The target is a nuclear transport factor 2 family protein from Streptomyces inhibens.

Target sequence: MPTEEIPAAQADLLHRMYEIFNTQDVDDLTRAEFHPDVDWPNVLEGKRIHGVDGVLAYWKRQFAVAHPLVRIEGMAAEQDGRIAVHVRQGLRDANGDHWSDGTIDHVYTFRDGKVAHMEVREGTGPA

Starting binder sequence: SRKVTITYEEVKAPKTGDIYYRLRVSIEEGGEESKYLFVSLNKELADEKYRKVIEALKKSDEALEKVLKEMPLKF

Co-folded model of the target and the binder:
Amino acid sequence: MPTEEIPAAQADLLHRMYEIFNTQDVDDLTRAEFHPDVDWPNVLEGKRIHGVDGVLAYWKRQFAVAHPLVRIEGMAAEQDGRIAVHVRQGLRDANGDHWSDGTIDHVYTFRDGKVAHMEVREGTGPA
Amino acid sequence: SRKVTITYEEVKAPKTGDIYYRLRVSIEEGGEESKYLFVSLNKELADEKYRKVIEALKKSDEALEKVLKEMPLKF
Repeated sequence: MPTEEIPAAQADLLHRMYEIFNTQDVDDLTRAEFHPDVDWPNVLEGKRIHGVDGVLAYWKRQFAVAHPLVRIEGMAAEQDGRIAVHVRQGLRDANGDHWSDGTIDHVYTFRDGKVAHMEVREGTGPA
Repeated sequence: SRKVTITYEEVKAPKTGDIYYRLRVSIEEGGEESKYLFVSLNKELADEKYRKVIEALKKSDEALEKVLKEMPLKF
């Protein structure tokens, strides 16, 4: 079986997304690159968000209570066409104090070149 | 020489007015400090996380550290 490869355009977008996420100035990226029907996780409430306007509102709530900083440690194409991003996260409280690091897998589905779904999974990257 | 501090509190986010729940744990040992944070807008989720930390604290240092490594919310 040939090795699955991540399309260059999607890999480039993902790298930009994580850089921009760390600035917290995320609204322009969200409006431009998220599918109108995007399905995004609200991890603060344990539920899903549907639609770009919902994600835009969620960013404001998220950054008011926590300041995560994220770094890509790897990416892998999955056999179903999704892209798993292996993420190192440093978590700070709303006052900016650093409290701890962890690993996360973010699994993306793209539709029409836009982010359509993301699932948070336990990190599987190297220790 | 090992000190564990656990703070669980209801907090108002000044920018949005949201009430959120903040669980902070620190371990000080031998001049070193490890810090762990969990936040949520959902009280039930936060209460559950707090209960797991307290249960682990009662079991052992190893059980507590395992729970704390998994405690930070994954965004």

All structures and binding effects here are inferred by computation, and none is measured.

Problem 1. Predict how methionine in place of the binder's C-terminal Phe75 affects target engagement.

Solution. Probably much weaker engagement. Phe75 nestles among target residues including Val43, Leu44, Pro68 and Leu91. The pose changes, and methionine lands instead by the target's Met17, Tyr18, Phe21, Trp40 and Trp59, while the binder loses packing against target Trp99. The rigid ring may anchor the binder better than a flexible chain can.

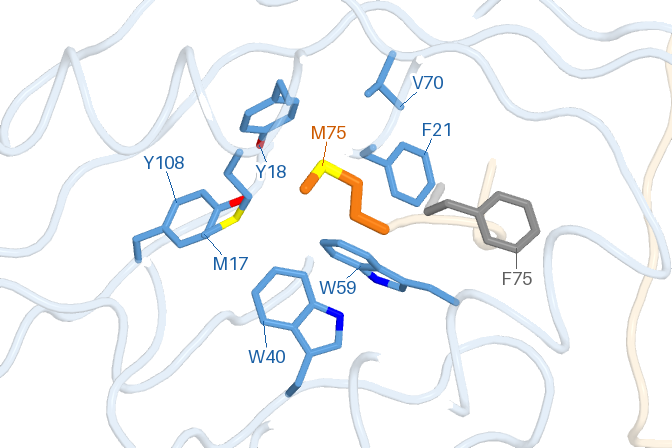
Methionine (orange) in place of Phe75 (gray), with target Met17, Tyr18, Phe21, Trp40 and Trp59 (blue) and the old binder overlaid on the new pose. These views use one predicted model apiece and draw its polar contacts as dashes; a bond that most other predictions lack is treated as absent in the text.

Problem 2. Hypothetically, would alanine in place of the binder's loop residue Leu41 make binding worse or better?

Solution. Much worse, by prediction. Leu41 lies against target Leu44 and Glu45 and shares a backbone hydrogen bond with Leu44. Alanine holds no lasting contact, and the binder moves, breaking the salt bridge from its Asp18 to target Arg61. Leucine's bulk probably steadies the backbone pairing.

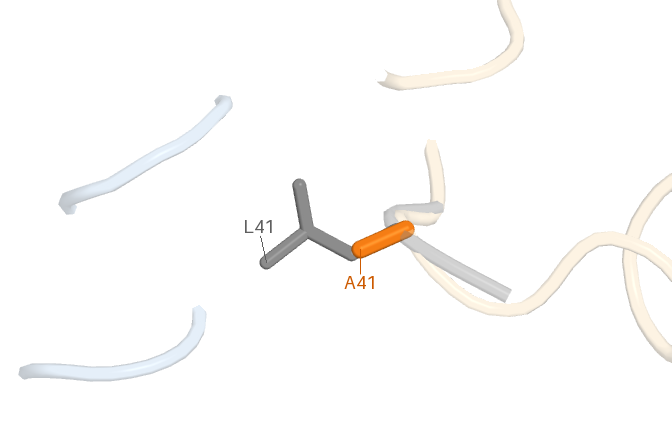
Alanine in place of Leu41, with the old binder overlaid on the new pose.

Problem 3. Is predicted binding lower or higher with tyrosine in place of Val39, on the binder's third strand?

Solution. Far lower. Valine only grazes target Leu44, Val65 and Ala66. Tyrosine presses against them and hydrogen-bonds to target Gln62, but the pose changes and the binder's Arg24 and Lys35 leave target Trp99. The large ring seems to gain local contact at the expense of overall fit.

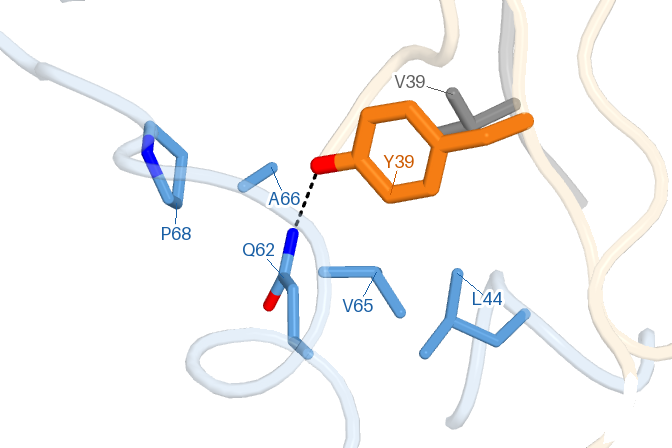
Tyrosine in place of Val39, with target Leu44, Gln62, Val65 and Ala66.

Problem 4. Does the binder with glutamate in place of Leu41 lose affinity for the target?

Solution. Yes, predicted affinity falls sharply. No reliable bound arrangement emerges, so the new contacts are unknown. Glutamate would put a negative charge beside target Glu45 and, like alanine, give up leucine's hydrophobic packing.

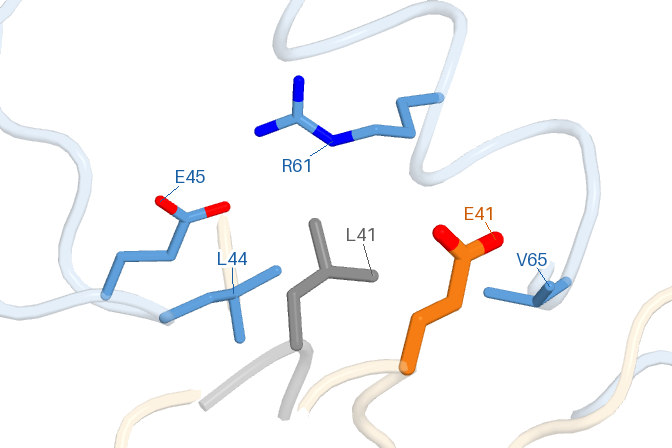
Glutamate in place of Leu41, with target Leu44, Glu45, Arg61 and Val65.

Problem 5. Does methionine in place of Tyr36, on the binder's third strand, render it less effective at binding?

Solution. No, it is predicted to be more effective, and this becomes the best design so far. Tyrosine brushes target Trp99 and Ser100, whereas methionine brushes only Trp99. The binder's Leu73 also stops packing against target Leu44. These contacts do not explain the gain.

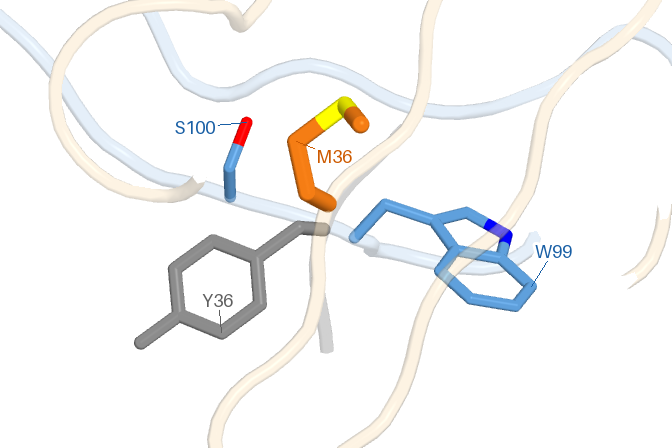
Methionine in place of Tyr36, with target Trp99 and Ser100.

Problem 6. The binder next takes isoleucine in place of Val25, valine in place of Lys35 and isoleucine in place of the new Met36. In your opinion, does affinity go up or down?

Solution. Predicted affinity goes far down. Lys35 hydrogen-bonds to the backbone of target His98 and rests on Trp99, both of which valine scarcely reaches. Binder positions 25 and 36 make little or no contact either way. Losing lysine's reach is a plausible cause, though this step does not isolate it.

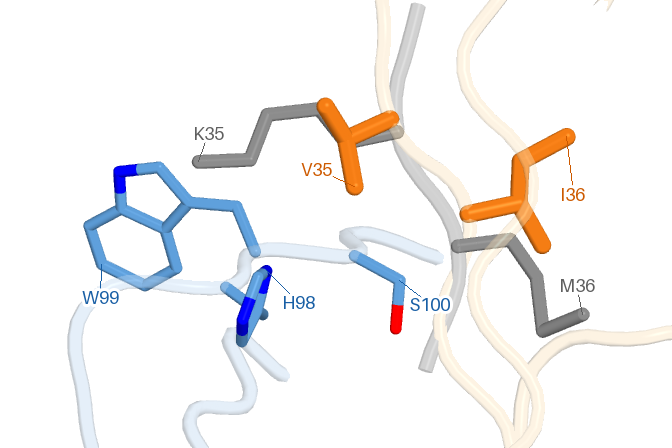
Valine in place of Lys35 and isoleucine in place of Met36, with target His98, Trp99 and Ser100.

Problem 7. Predict the consequence for target engagement of methionine in place of Leu37, on the binder's third strand.

Solution. Probably weaker engagement. Both side chains sit against target Leu91, Asp93 and Trp99, and the methionine's backbone adds a hydrogen bond to target Ser100. The contacts offer no clear reason for the decline.

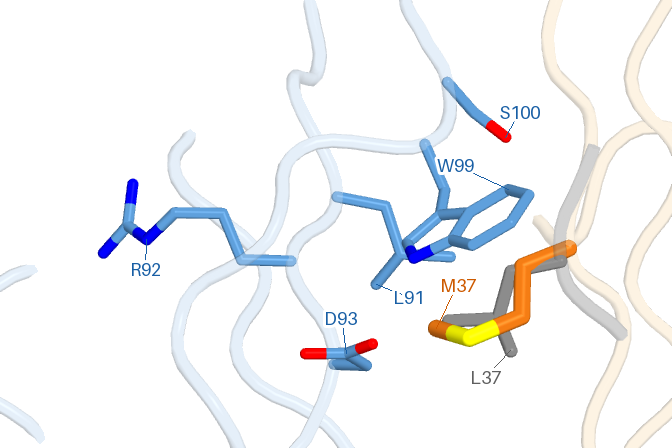
Methionine in place of Leu37, with target Leu91, Asp93, Trp99 and Ser100.

Problem 8. Would the binder fare worse or better with asparagine in place of Asp18, leucine in place of Lys35 and valine in place of Leu37?

Solution. Much worse in predicted binding, with no dependable placement on the target. Neutral asparagine cannot keep Asp18's salt bridge to target Arg61, leucine lacks lysine's hydrogen-bonding tip, and valine has less reach toward target Leu91. Any of these could contribute.

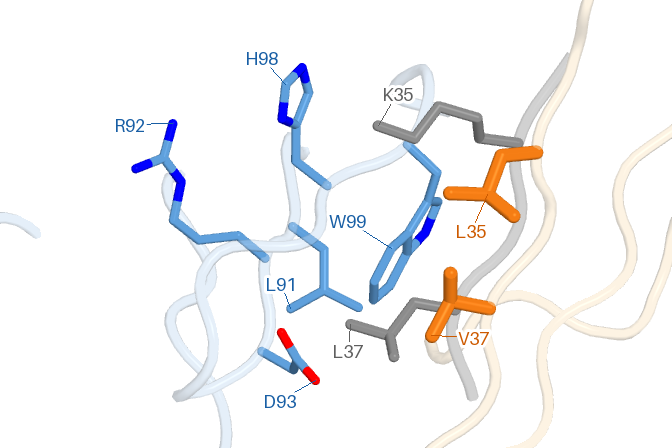
Valine in place of Leu37 and leucine in place of Lys35, with target Leu91, Asp93, His98 and Trp99.

Problem 9. Is binding lower or higher when the binder has glutamine in place of Asp18, tryptophan in place of Arg24 and serine in place of Val39?

Solution. It is computed to be far lower, and the complex is too uncertain to read contacts from. The mutations remove the charge facing target Arg61, put a bulky ring beside target Trp99 and make position 39 polar. Their effects cannot be separated.

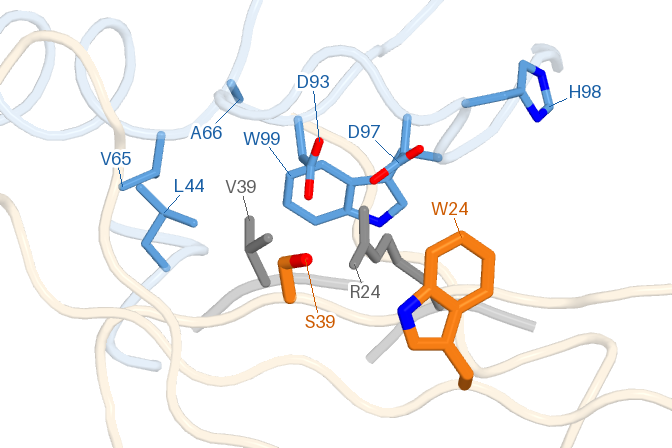
Tryptophan in place of Arg24 and serine in place of Val39, with target Leu44, Val65, Asp93 and Trp99.

Problem 10. Does the binder lose affinity with tryptophan in place of Val25, isoleucine in place of Leu37 and leucine in place of Lys74?

Solution. Yes, a large loss is predicted. Lys74 lies on target Ile104, but in the altered pose Leu74 meets target Val43, Leu44, Gln62 and Leu91, the patch used by binder Phe75 before. Ile37 loses target Trp99, Trp25 finds no stable partner, and the salt bridge to target Arg61 disappears. A second hydrophobic residue at the tail's tip may compete for phenylalanine's site.

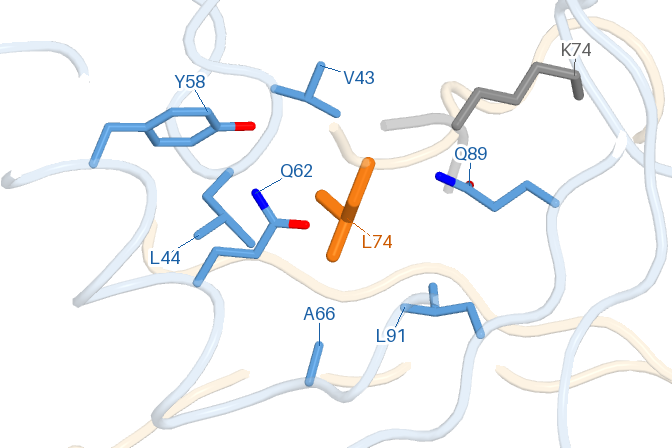
Leucine in place of Lys74, with target Val43, Leu44, Gln62 and Leu91.

Problem 11. Does phenylalanine in place of Arg24, on the binder's second strand, make it less effective at binding?

Solution. Yes, it is modelled as less effective. Both residues lean on target Trp99, so packing alone does not account for this. Arginine's positive charge may better suit the tryptophan ring and the target's nearby Asp93.

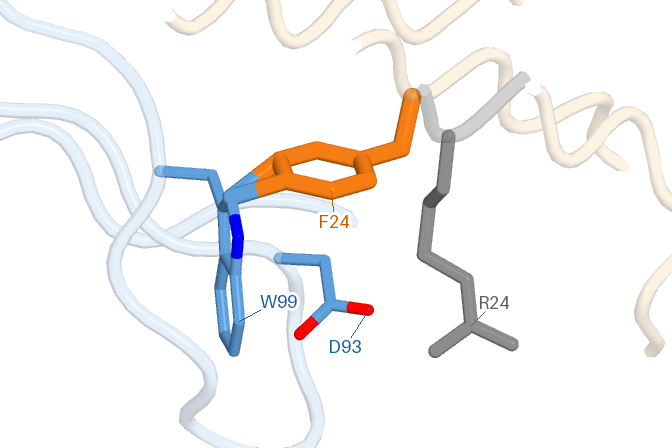
Phenylalanine in place of Arg24, with target Asp93 and Trp99.

Problem 12. Predict what methionine in place of the binder's Lys35 does to target engagement.

Solution. Much weaker engagement is expected. Methionine is nearly as long as lysine, but its side chain cannot donate the hydrogen bond to the backbone of target His98. Binder positions 35 and 24 both lose their packing against target Trp99, suggesting that lysine's amino group helps hold this region together.

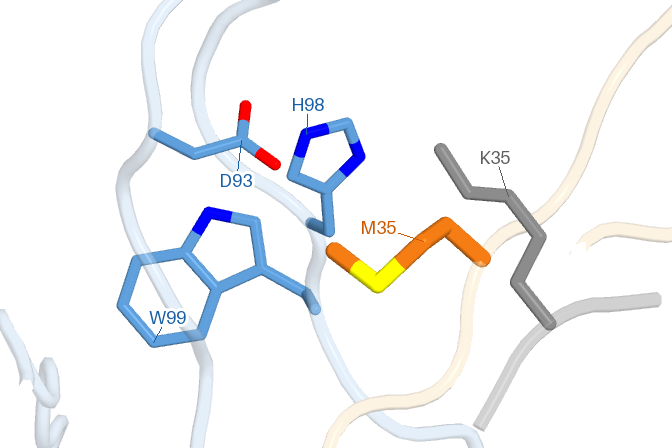
Methionine in place of Lys35, with target Asp93, His98 and Trp99.

Problem 13. Hypothetically, would leucine in place of Ser40, at the end of the binder's third strand, worsen or improve binding?

Solution. It is predicted to worsen binding greatly, and no trustworthy pose is found. Serine's hydroxyl hydrogen-bonds to the backbone of target Leu44. Leucine's side chain cannot do so, and is probably too large for such a close approach.

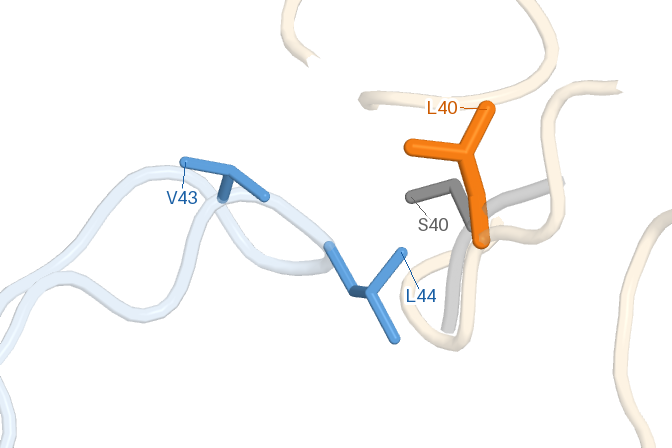
Leucine in place of Ser40, with target Val43 and Leu44.

Problem 14. Is binding lower or higher after the binder receives isoleucine in place of Asn42, tyrosine in place of Leu45 and asparagine in place of Lys74?

Solution. Far lower, as modelled. Ile42 in the loop and Tyr45 in the first helix add packing around target Glu45. However, the binder repositions, residue 74 trades target Ile104 for Val43, and binder Phe75 leaves target Val43 and Leu44. Displacing the ring may outweigh the added packing, though no single mutation can be blamed.

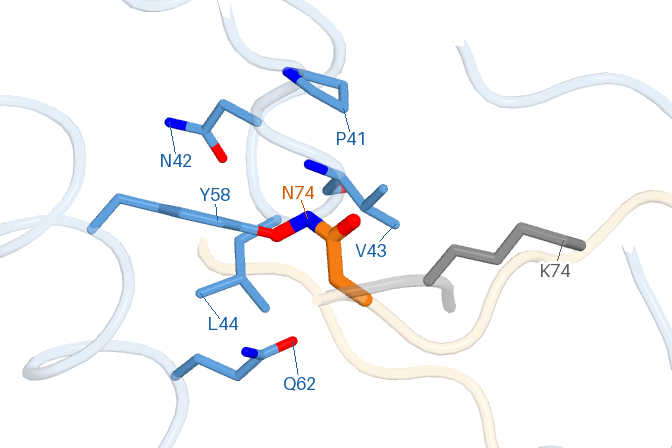
Asparagine in place of Lys74, with target Val43, Leu44 and Gln62 and the old binder overlaid on the new pose.

Problem 15. Does the binder lose affinity with alanine in place of both Leu37 and Leu41, and leucine in place of Pro72?

Solution. Yes, computed affinity drops steeply, and the binding mode is unresolved. The alanines trim side chains that cover target Leu91, Trp99 and Leu44, while the proline resting on target Ser100 is also gone. Alanine at position 41 is very costly alone in step 2, so it likely contributes.

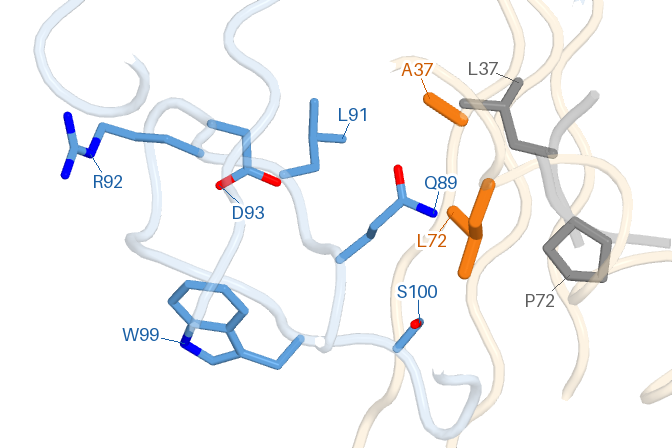
Alanine in place of Leu37 and leucine in place of Pro72, with target Leu91, Trp99 and Ser100.

Problem 16. Which way do you think the binder's affinity moves with tyrosine in place of both Asp18 and Lys35, and glutamate in place of Lys74?

Solution. Far down, according to the prediction, which settles on no convincing complex. The mutations remove the charged groups that meet target Arg61 and the His98 backbone, and reverse the charge beside target Ile104. How much each matters is unknown.

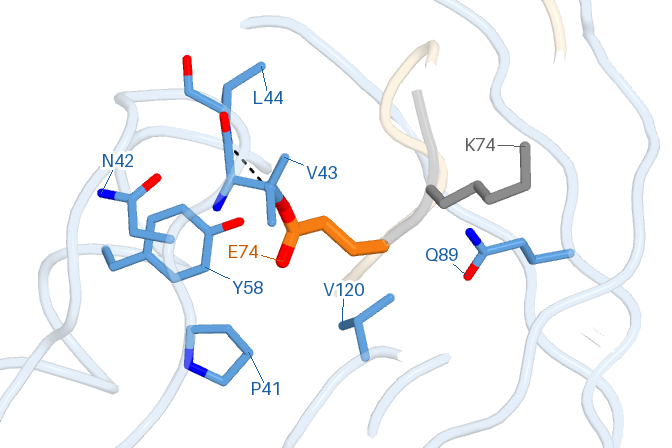
Glutamate in place of Lys74, with target Val43, Leu44, Gln89 and Val120.

Problem 17. Does isoleucine in place of the binder's Leu37, on its own, render binding less effective?

Solution. Yes, less effective by prediction. Isoleucine keeps the contacts with target Leu91 and Trp99 but loses the one with Asp93. Since the two side chains are isomers, shape is the likely issue: branching next to the backbone seems to fit less well.

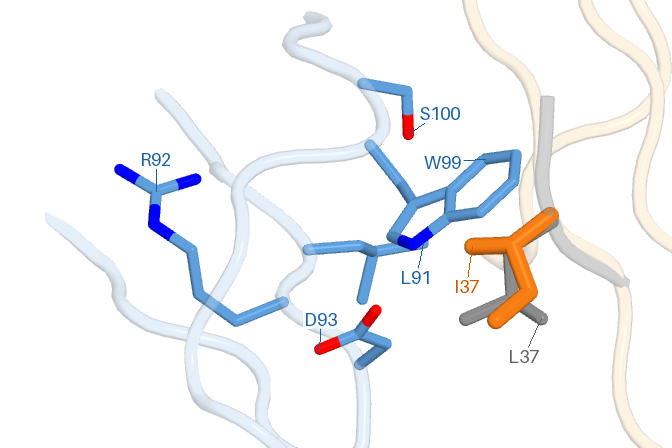
Isoleucine in place of Leu37, with target Leu91, Asp93 and Trp99.

Problem 18. Predict the consequence for target engagement when the binder has methionine in place of Leu37, serine in place of Pro72 and threonine in place of Leu73.

Solution. Stronger engagement is predicted, and all three mutations join the best design so far. Ser72 hydrogen-bonds to target Ser100, which proline only rests against. Thr73 gives up packing with target Val43 but keeps its backbone bond to Gln89. Met37 retains leucine's partners, and binder Met36 gains a backbone-to-backbone hydrogen bond with target Trp99. Because Met37 alone is unfavorable in step 7, the gain presumably needs one or both tail mutations.

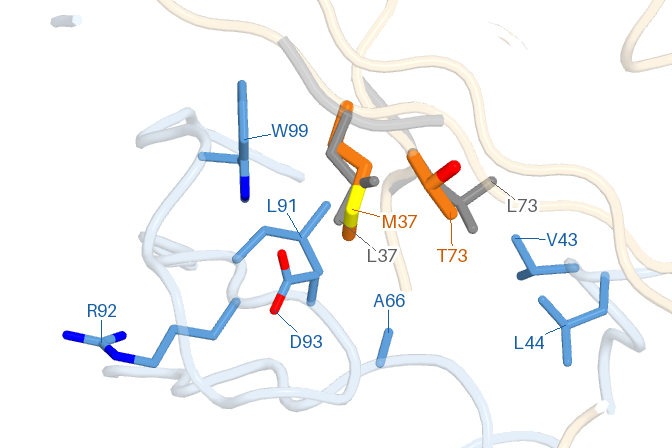
Methionine in place of Leu37 and threonine in place of Leu73, with target Val43, Leu91, Asp93 and Trp99.

Problem 19. Hypothetically, would threonine in place of Val25, on the binder's second strand, make binding worse or better?

Solution. Neither: predicted binding is about the same, and valine stays. These similarly shaped residues both merely skim target Trp99, so the added hydroxyl probably has little to act on.

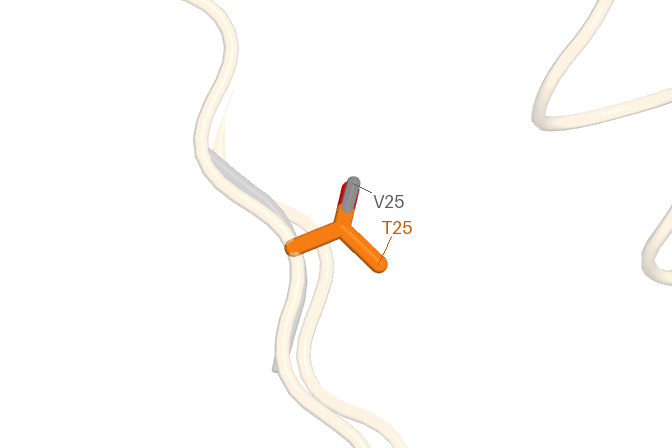
Threonine in place of the binder's Val25.

The best design overall comes from step 18 and is predicted to bind far better than the starting binder. It carries methionine in place of both Tyr36 and Leu37, serine in place of Pro72 and threonine in place of Leu73.

Final binder sequence: SRKVTITYEEVKAPKTGDIYYRLRVSIEEGGEESKMMFVSLNKELADEKYRKVIEALKKSDEALEKVLKEMSTKF

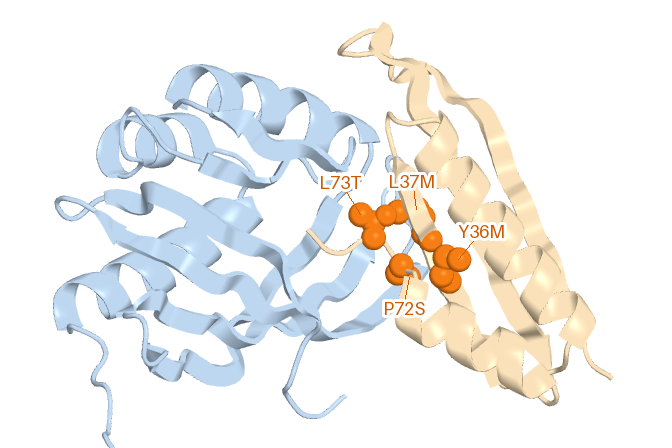
The final complex, with the target pale blue, the binder pale orange and the side chains that differ from the start as orange spheres.

Against this target, the predictions favor a binder with phenylalanine at position 75, seated among target Val43, Leu44, Pro68 and Leu91, with its backbone bonded to target Gln89 and His106. At target Leu44, they favor a small hydrogen-bonding serine at binder position 40 and a hydrophobic leucine at 41. Nearby, the best design keeps Asp18 paired with target Arg61 and Tyr20 against target Val65, though neither is tested alone.

Around target Asp93, His98 and Trp99, the predictions favor long, positively charged side chains at binder positions 24 and 35, and methionine over tyrosine at 36. Position 37 suits a hydrophobic side chain with reach: leucine, or methionine when accompanied by the small polar Ser72 and Thr73.

They disfavor neutralizing binder positions 24 or 35, shrinking Leu41 or making it acidic, and adding bulk at 39 or 40. Extra local contact is no assurance of improvement, as every variant that shifts the pose is predicted to bind far more weakly.